A site lined with leucine, isoleucine and methionine, and interspersed with arginine and glutamate, poses a double problem: a binder must cover nonpolar surface while accommodating the charges beside it. Our target, a signal transduction histidine kinase internal region domain-containing protein from Anaerovibrio, presents such a site, mostly on helices. All structures and binding outcomes here come from computation, not experiment.

The target sequence is: MIRLNPAAAVNMVVNLSSILRYGINNLVQEVTLAEEWKYTRAYLEIMQYRFGKRLHCEFALQVNMDRVKIPKLIFQPILENAIKYGEAEDGSINVRLGVYERAGELVISVANDGVPIPPEQLQELQSLLKGRDNPTVHTGIYNVHRRLRLMYGDKYGVEIYSEAPGGTRVELKLPLRT

The starting design, a 77-residue minibinder, is: DRRKRMQLEVATETARDTFTLFGMIIESMELTPYNGDPDVFRLHIVMYSEDDGEKYPATMDIIIDLKNRKIDVSLHQ

This is the structural model for those sequences.
């Protein structure tokens, strides 16, 4: 769909209003994984509608969703990145999301099968995550990284890996909170 | 402050991604203070969609009231 009819326009306004209101109501607020997942599923339903049969998402949520606490709006920016850069050679977009406990910490992993990030570009992204407030690169992952560090300290945040023979994996490390 | 800046950055990126989701191409996005209130902001978006080489323009104003936790959205096509 390229031109918005009245119903699509209303739907865009309603969805945008809902997501923005959810996001601006205290970014440092923790919610249950179940609550955050509800909004994440709504986002993914829209992406599924846009990309149709090309988008394939797998989920392995290996924690107690009703008890584990996470910050608001941390899945969506990571999933957007995975979809945006996740087109494989055959035109499919394959995204795998996992949530699990590792060494007493919470890990959120999002991976795709897309073309590997060029080494120079990957190094640039990794450098941006380590230090400076320089948002010349796309800001979604960076904003999640900064929020995790603000909330929990510099031990936590985002890491990005290139996966041979293809694809990218983004890992979020958080304290396990219930 | 840093928290307020993060809230606005998240809001701006969320809007951008939503427009892309609906197939809109963004020409500009401007975030400015609104009504002289330090906690109220206007995000003004100029965008369009394309079909068969024809552009269909749209503008959107999002009033972000951080104090009252309100969002007001106006879309004009």
């Amino acid at each position: 769909m390229i031109r918005l009819n009245p119903a699509a326009a209303v739907n865009m306004v309603v969805n945008l209003s809902s997501i923005l209101r959810y996001g601006i109501n205290n970014l440092v607020q923790e919610v249950t994984l179940a609550e955050e997942w509800k909004y994440t599923r709504a986002y993914l339903e829209i992406m599924q509608y846009r990309f149709g049969k090309r988008l394939h998402c797998e989920f392995a949520l290996q924690v107690n969703m009703d008890r584990v606490k996470i910050p608001k709006l941390i899945f969506q920016p990571i999933l957007e990145n995975a979809i945006k850069y996740g087109e494989a050679e055959d035109g499919s977009i394959n995204v795998r999301l996992g949530v699990y406990e590792r060494a007493g910490e919470l890990v959120i992993s999002v991976a795709n099968d897309g073309v590997p990030i060029p080494p120079e570009q990957l190094q640039e992204l990794q450098s941006l995550l380590k230090g400076r407030d320089n948002p010349t690169v796309h800001t979604g992952i960076y904003n999640v990284h900064r929020r995790l560090r603000l909330m929990y300290g510099d031990k936590y945040g985002v890491e990005i890996y290139s996966e041979a023979p293809g694809g990218t994996r983004v890992e979020l490390k958080l304290p396990l909170r219930t | 402050d840093r928290r307020k800046r993060m809230q606005l950055e998240v809001a701006t990126e969320t809007a951008r991604d939503t427009f892309t989701l609906f197939g809109m191409i963004i020409e500009s996005m401007e975030l400015t203070p609104y009504n002289g209130d330090p906690d109220v902001f206007r995000l003004h978006i100029v965008m369009y969609s394309e079909d068969d080489g024809e552009k269909y323009p749209a503008t959107m104003d999002i009033i972000i009231d951080l104090k009252n936790r309100k969002i007001d959205v106006s879309l004009h096509q």

The binder meets the target mainly through its first helix and its strands. Each candidate makes one substitution in the baseline, the best design so far.

We begin with A11L. The binder's Ala11, in the first helix, only grazes target Leu20 and Ile24. With A11L in place, the binder is predicted to outperform the starting design by a wide margin. Leu11 rests against target Leu20, Gly23 and Ile24, probably filling nonpolar space that a methyl group leaves open. Although binder Gln7 loses a hydrogen bond to the target backbone, this candidate becomes the baseline.

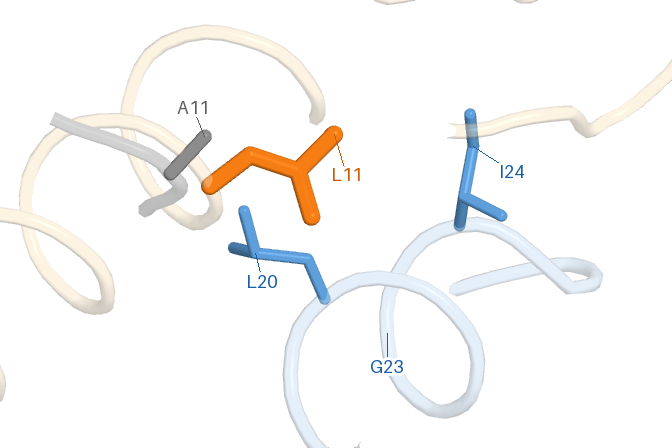
A11L, with the old side chain in gray, the new one in orange, and target Leu20, Gly23 and Ile24 in blue. Dashes in these pictures mark polar contacts in a single prediction; the text goes by what most predictions agree on, which may be fewer bonds.

E9D shortens the binder's Glu9, a helix residue that forms a salt bridge with target Arg146. In models of the complex, the variant binds about as favorably as the baseline. Asp9 scarcely reaches target Asn143 and Arg146, which suggests that the salt bridge contributes little. Glu9 stays.

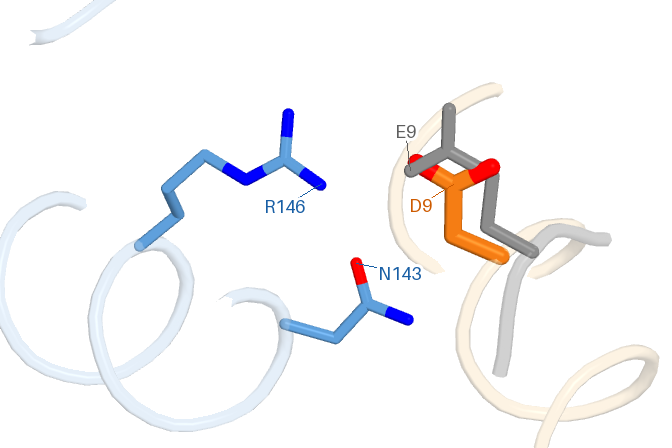
E9D beside target Asn143 and Arg146.

Farther along the helix, D17I replaces the binder's Asp17, which lies near another negative charge, target Glu80. The predicted effect on binding is strongly favorable. Ile17 nestles against target Tyr43, Gln76, Pro77 and Glu80. That glutamate also gains a salt bridge with binder Arg16, though binder Glu13 now lies near it. Trading repulsion at position 17 for nonpolar packing is the likely benefit, and D17I joins the baseline.

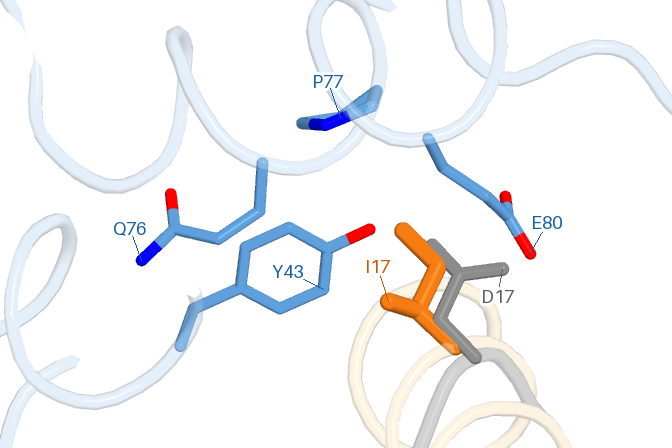
D17I among target Tyr43, Gln76, Pro77 and Glu80.

E13V removes the charge of the binder's Glu13, which sits near target Glu80 and touches target Gly140, hydrogen bonding to its backbone. Under E13V, predicted affinity goes down sharply. Val13 contacts target Asn143 instead, and binder Arg16 loses its salt bridge. The hydrogen bond appears to be worth more than any relief from repulsion, so Glu13 is kept.

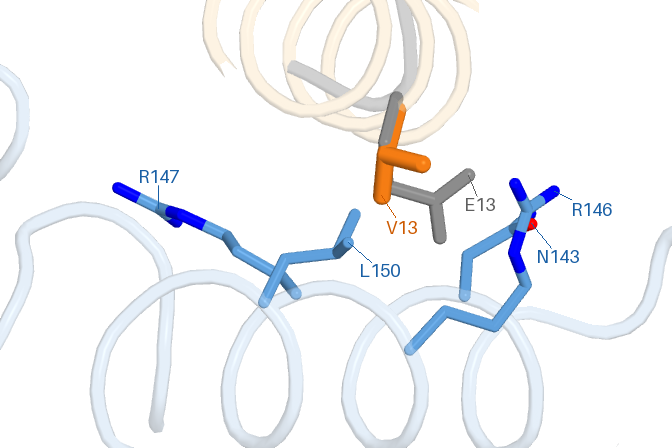
E13V near target Asn143, Arg146, Arg147 and Leu150, with the old binder laid onto the new pose.

L21F enlarges the binder's Leu21, a helix residue that lies against target Tyr43, Ile46 and Met47 and hydrogen bonds through its backbone to target Arg50. With L21F in place, the binder is expected to roughly match the baseline. Phe21 keeps target Tyr43 and Met47 and reaches Glu80, but gives up Ile46 and the bond to Arg50. Gains and losses plausibly cancel, and the baseline stands.

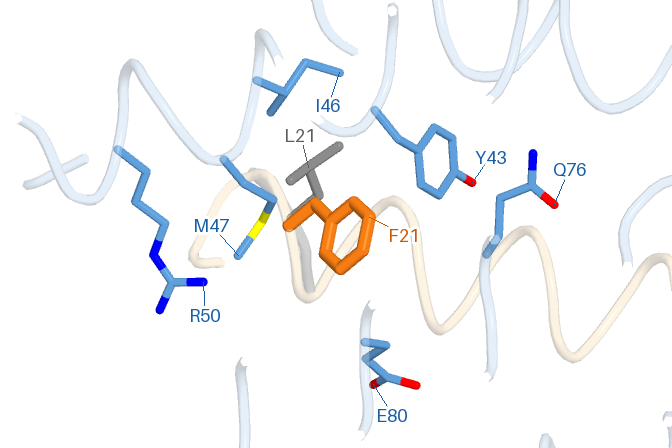
L21F among target Tyr43, Ile46, Met47, Arg50 and Glu80.

E13D keeps the charge of the binder's Glu13 but shortens the side chain that reaches target Gly140. In the modelled complex, this variant binds far less favorably than the baseline. Asp13 hydrogen bonds to target Asn143 and leaves Gly140, while binder Val10, Ile17 and Phe22 each lose some packing. Charge alone seems insufficient without the reach of glutamate, which we retain.

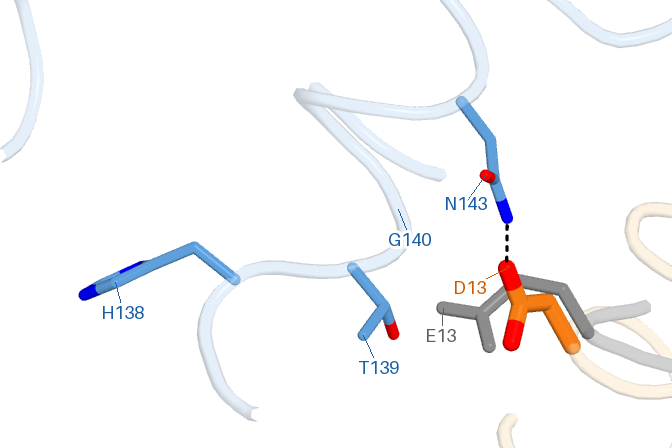
E13D beside target His138, Thr139, Gly140 and Asn143.

E13I exchanges the same binder glutamate, bonded to target Gly140, for a branched hydrocarbon. The computed effect is detrimental, and the substitution is dropped. Ile13 packs against target Gly140 and Asn143, perhaps softening the loss, but its side chain cannot hydrogen bond. The missing bond to Gly140 is common to valine, aspartate and isoleucine, making it the likeliest explanation.

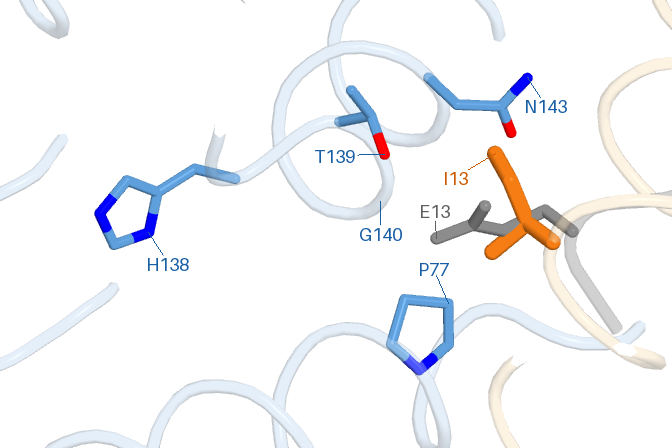
E13I near target Pro77, His138, Thr139, Gly140 and Asn143.

On the fourth strand, I71W replaces the binder's Ile71, which contacts target Leu20, Arg21 and Ile24 and hydrogen bonds through its backbone to Arg21. Under I71W, computed affinity falls steeply. Trp71 keeps those neighbors and adds target Ser17, but the backbone bond disappears, and binder Thr14, Ile62 and Leu66 lose contacts with target Leu20 or Ile24. The bulky ring probably disrupts the surrounding fit. Ile71 remains.

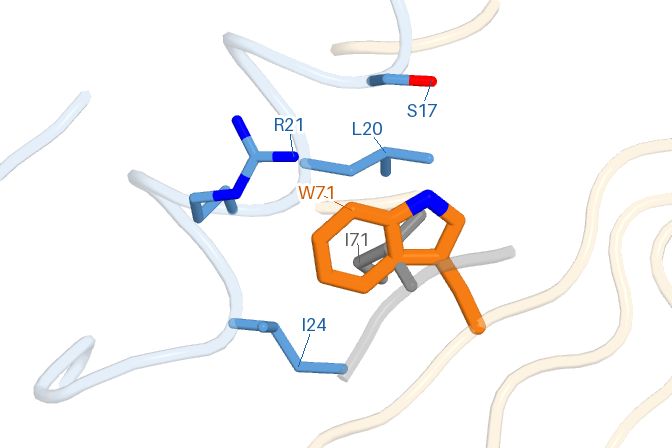
I71W against target Ser17, Leu20, Arg21 and Ile24.

Y56H puts a smaller ring in place of the binder's Tyr56, which leans on target Arg3 from the third strand. With Y56H, the binder is predicted to perform about as well as the baseline. His56 finds no lasting partner on the target, while binder Asp51 picks up contact with that arginine. The tyrosine's contact appears dispensable, but the baseline is unchanged.

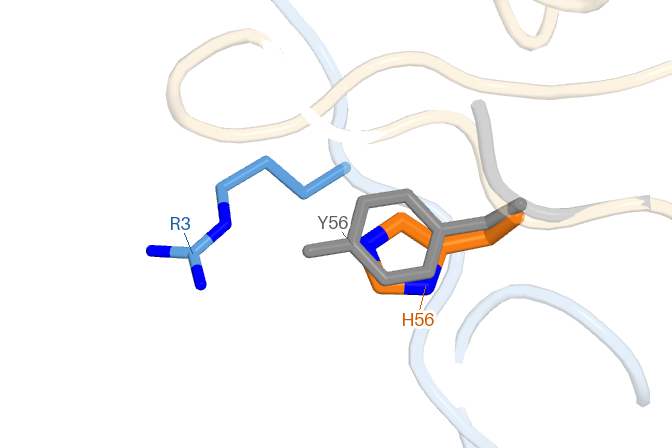
Y56H near target Arg3.

A15W enlarges the binder's Ala15, a helix residue in faint contact with target Leu16 and Leu20. In the models, this variant binds far less favorably than the baseline, so alanine is kept. The binder cannot be placed reliably on the target, leaving no new contacts to interpret. Lack of room for tryptophan is a reasonable guess.

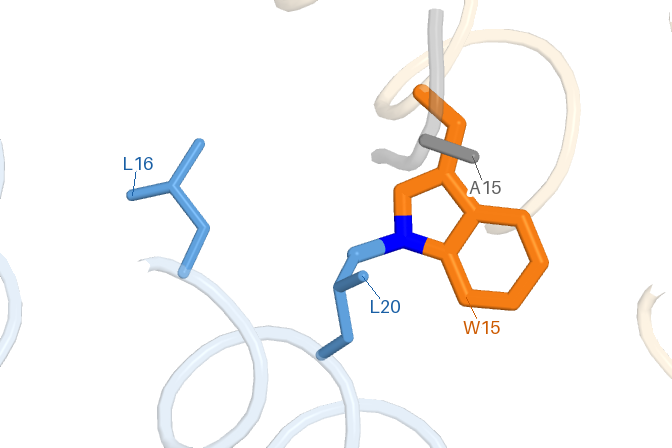
A15W beside target Leu16 and Leu20.

I17N substitutes a polar amide for the binder's Ile17, which contacts target Tyr43, Gln76, Pro77 and Glu80. The predicted effect on binding is unfavorable. Asn17 merely brushes Glu80, and the salt bridge from binder Arg16 is lost. Because asparagine is uncharged, we can infer that isoleucine offers useful packing as well as freedom from repulsion. Ile17 stays.

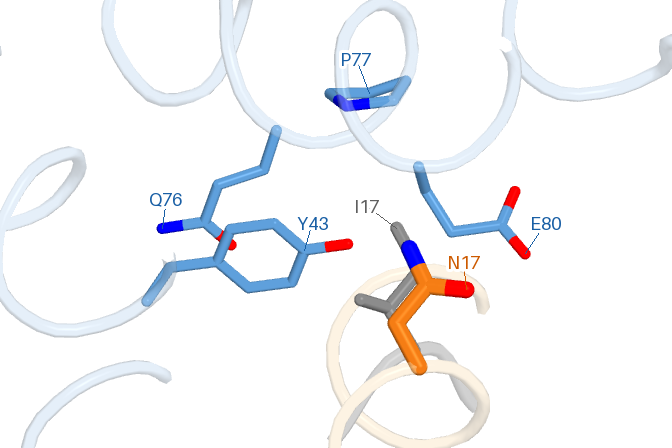
I17N among target Tyr43, Gln76, Pro77 and Glu80.

L21A trims the binder's Leu21, which touches target Tyr43, Ile46 and Met47. Under L21A, predicted affinity goes up. Ala21 keeps those partners but loses the backbone hydrogen bond to target Arg50. Elsewhere, binder Val73 gains contact with target Ser17, and binder Asp51 replaces Tyr56 against target Arg3. The contacts do not clearly explain the gain, and simple crowding is doubtful because phenylalanine is tolerated. L21A is carried into the baseline.

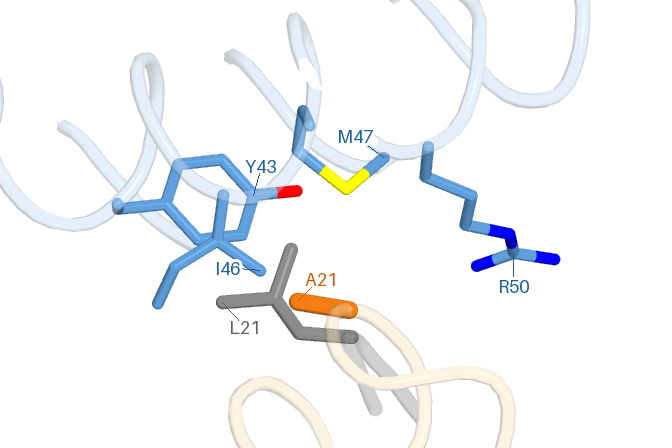
L21A beside target Tyr43, Ile46, Met47 and Arg50.

D65S removes a charge from the third strand, where the binder's Asp65 just skims target Ile24. With D65S in place, the binder is computed to be about level with the baseline. Ser65 makes equally slight contact, so this position probably lies too far out to matter. The substitution is not kept.

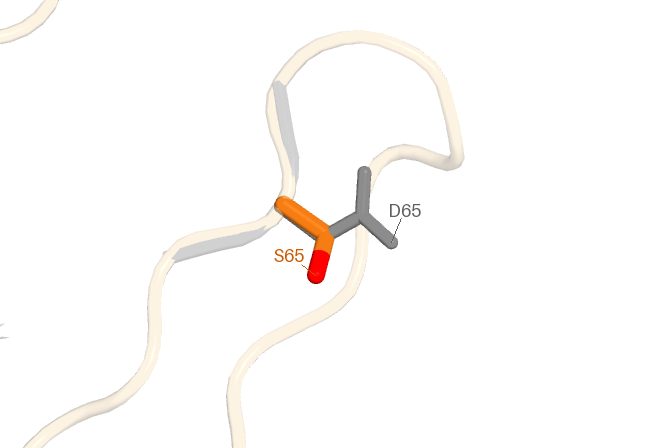
D65S, with no target residue close enough to be drawn.

M24Q makes a binder loop more polar where its Met24 rests on target Leu4. In the computed complex, the variant binds about as favorably as the baseline. Gln24 rests on the same leucine, suggesting that a flexible side chain of similar length can do the job. Met24 is retained.

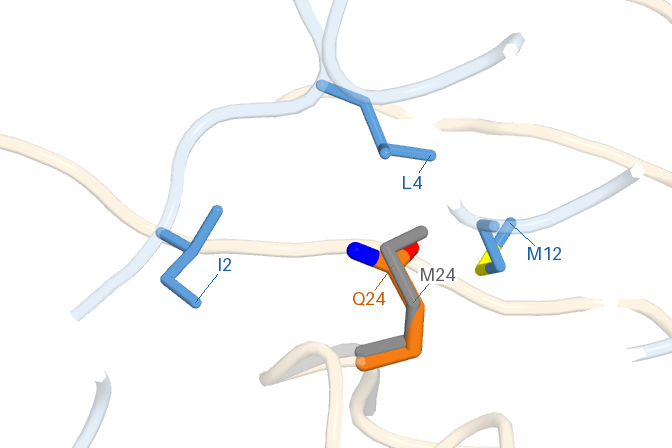
M24Q near target Ile2, Leu4 and Met12.

F22A removes the ring of the binder's Phe22, a helix residue set among target Asn11, Met12, Asn15 and Ile46. The modelled effect on binding is detrimental. Ala22 hardly reaches target Ile2, Met12 and Ile46, and binder Ala21 and Leu75 also lose contacts. The ring likely fills a space that a methyl group cannot span, so Phe22 stays.

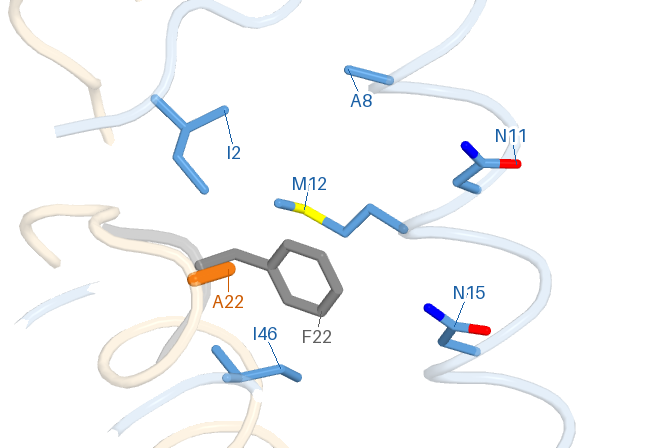
F22A among target Asn11, Met12, Asn15 and Ile46.

Near the start of the helix, R3V replaces the binder's Arg3, which has only glancing contact with target Val28. Under R3V, expected affinity holds about steady. Val3 engages that residue no better, presumably because a nonpolar group helps only when close enough to pack. The baseline keeps its arginine.

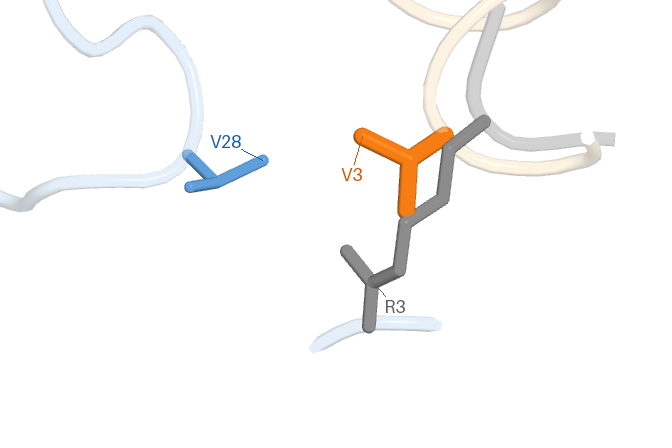
R3V near target Val28.

G23E adds an acidic side chain at the binder's Gly23, a loop residue lightly touching target Arg50. With G23E in place, the binder is predicted to roughly match the baseline. Glu23 lies against target Met1 and Arg50 without forming a salt bridge, while binder Ala21 loses contact with target Ile46 and Met47. These changes may offset each other, and glycine stays.

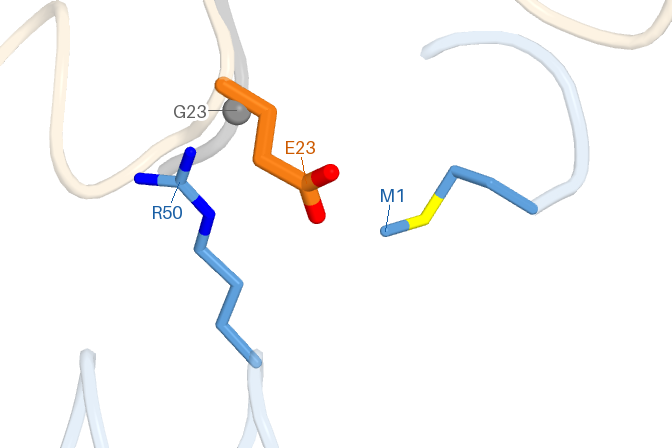
G23E beside target Met1 and Arg50.

The best design in the series carries A11L, D17I and L21A. Its interface is modelled with confidence, and it is predicted to bind far better than the starting design.

Its sequence is: DRRKRMQLEVLTETARITFTAFGMIIESMELTPYNGDPDVFRLHIVMYSEDDGEKYPATMDIIIDLKNRKIDVSLHQ

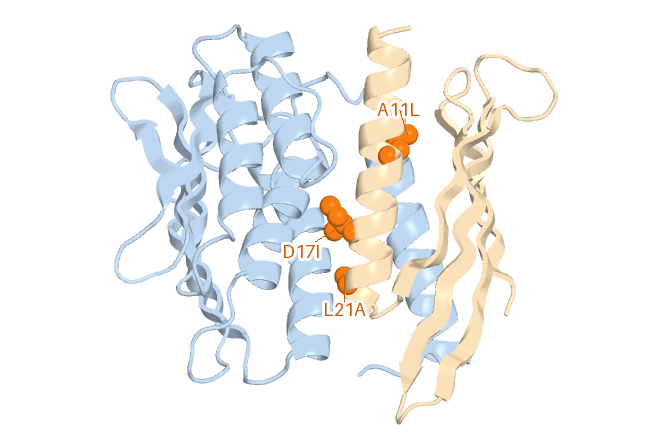
The whole final complex, with the target in pale blue, the binder in pale orange, and the side chains from A11L, D17I and L21A as orange spheres.

Against this target, the predictions favor a helix with nonpolar side chains sized to each position. On the binder, that means leucine at 11 against target Leu20 and Ile24, isoleucine at 17 beside target Tyr43 and Pro77, and a large ring at 22 between target Met12 and Ile46. Alanine is preferred at binder positions 15 and 21. The polar contact that appears most important runs from binder Glu13 to the backbone of target Gly140, and it seems to need the full length of glutamate. From the strands, binder Ile71 works with Met60, Ile62, Val73 and Leu75 to cover the target helix bearing Leu16 and Leu20, although only Ile71 is varied here.

The predictions disfavor aspartate or asparagine at binder position 17, shorter or nonpolar replacements at 13, tryptophan at 15 or 71, and loss of the ring at 22. The substitutions tried at binder positions 3, 9, 23, 24, 56 and 65 change predicted binding little, so the best place to spend design effort is the close-packed center of the interface.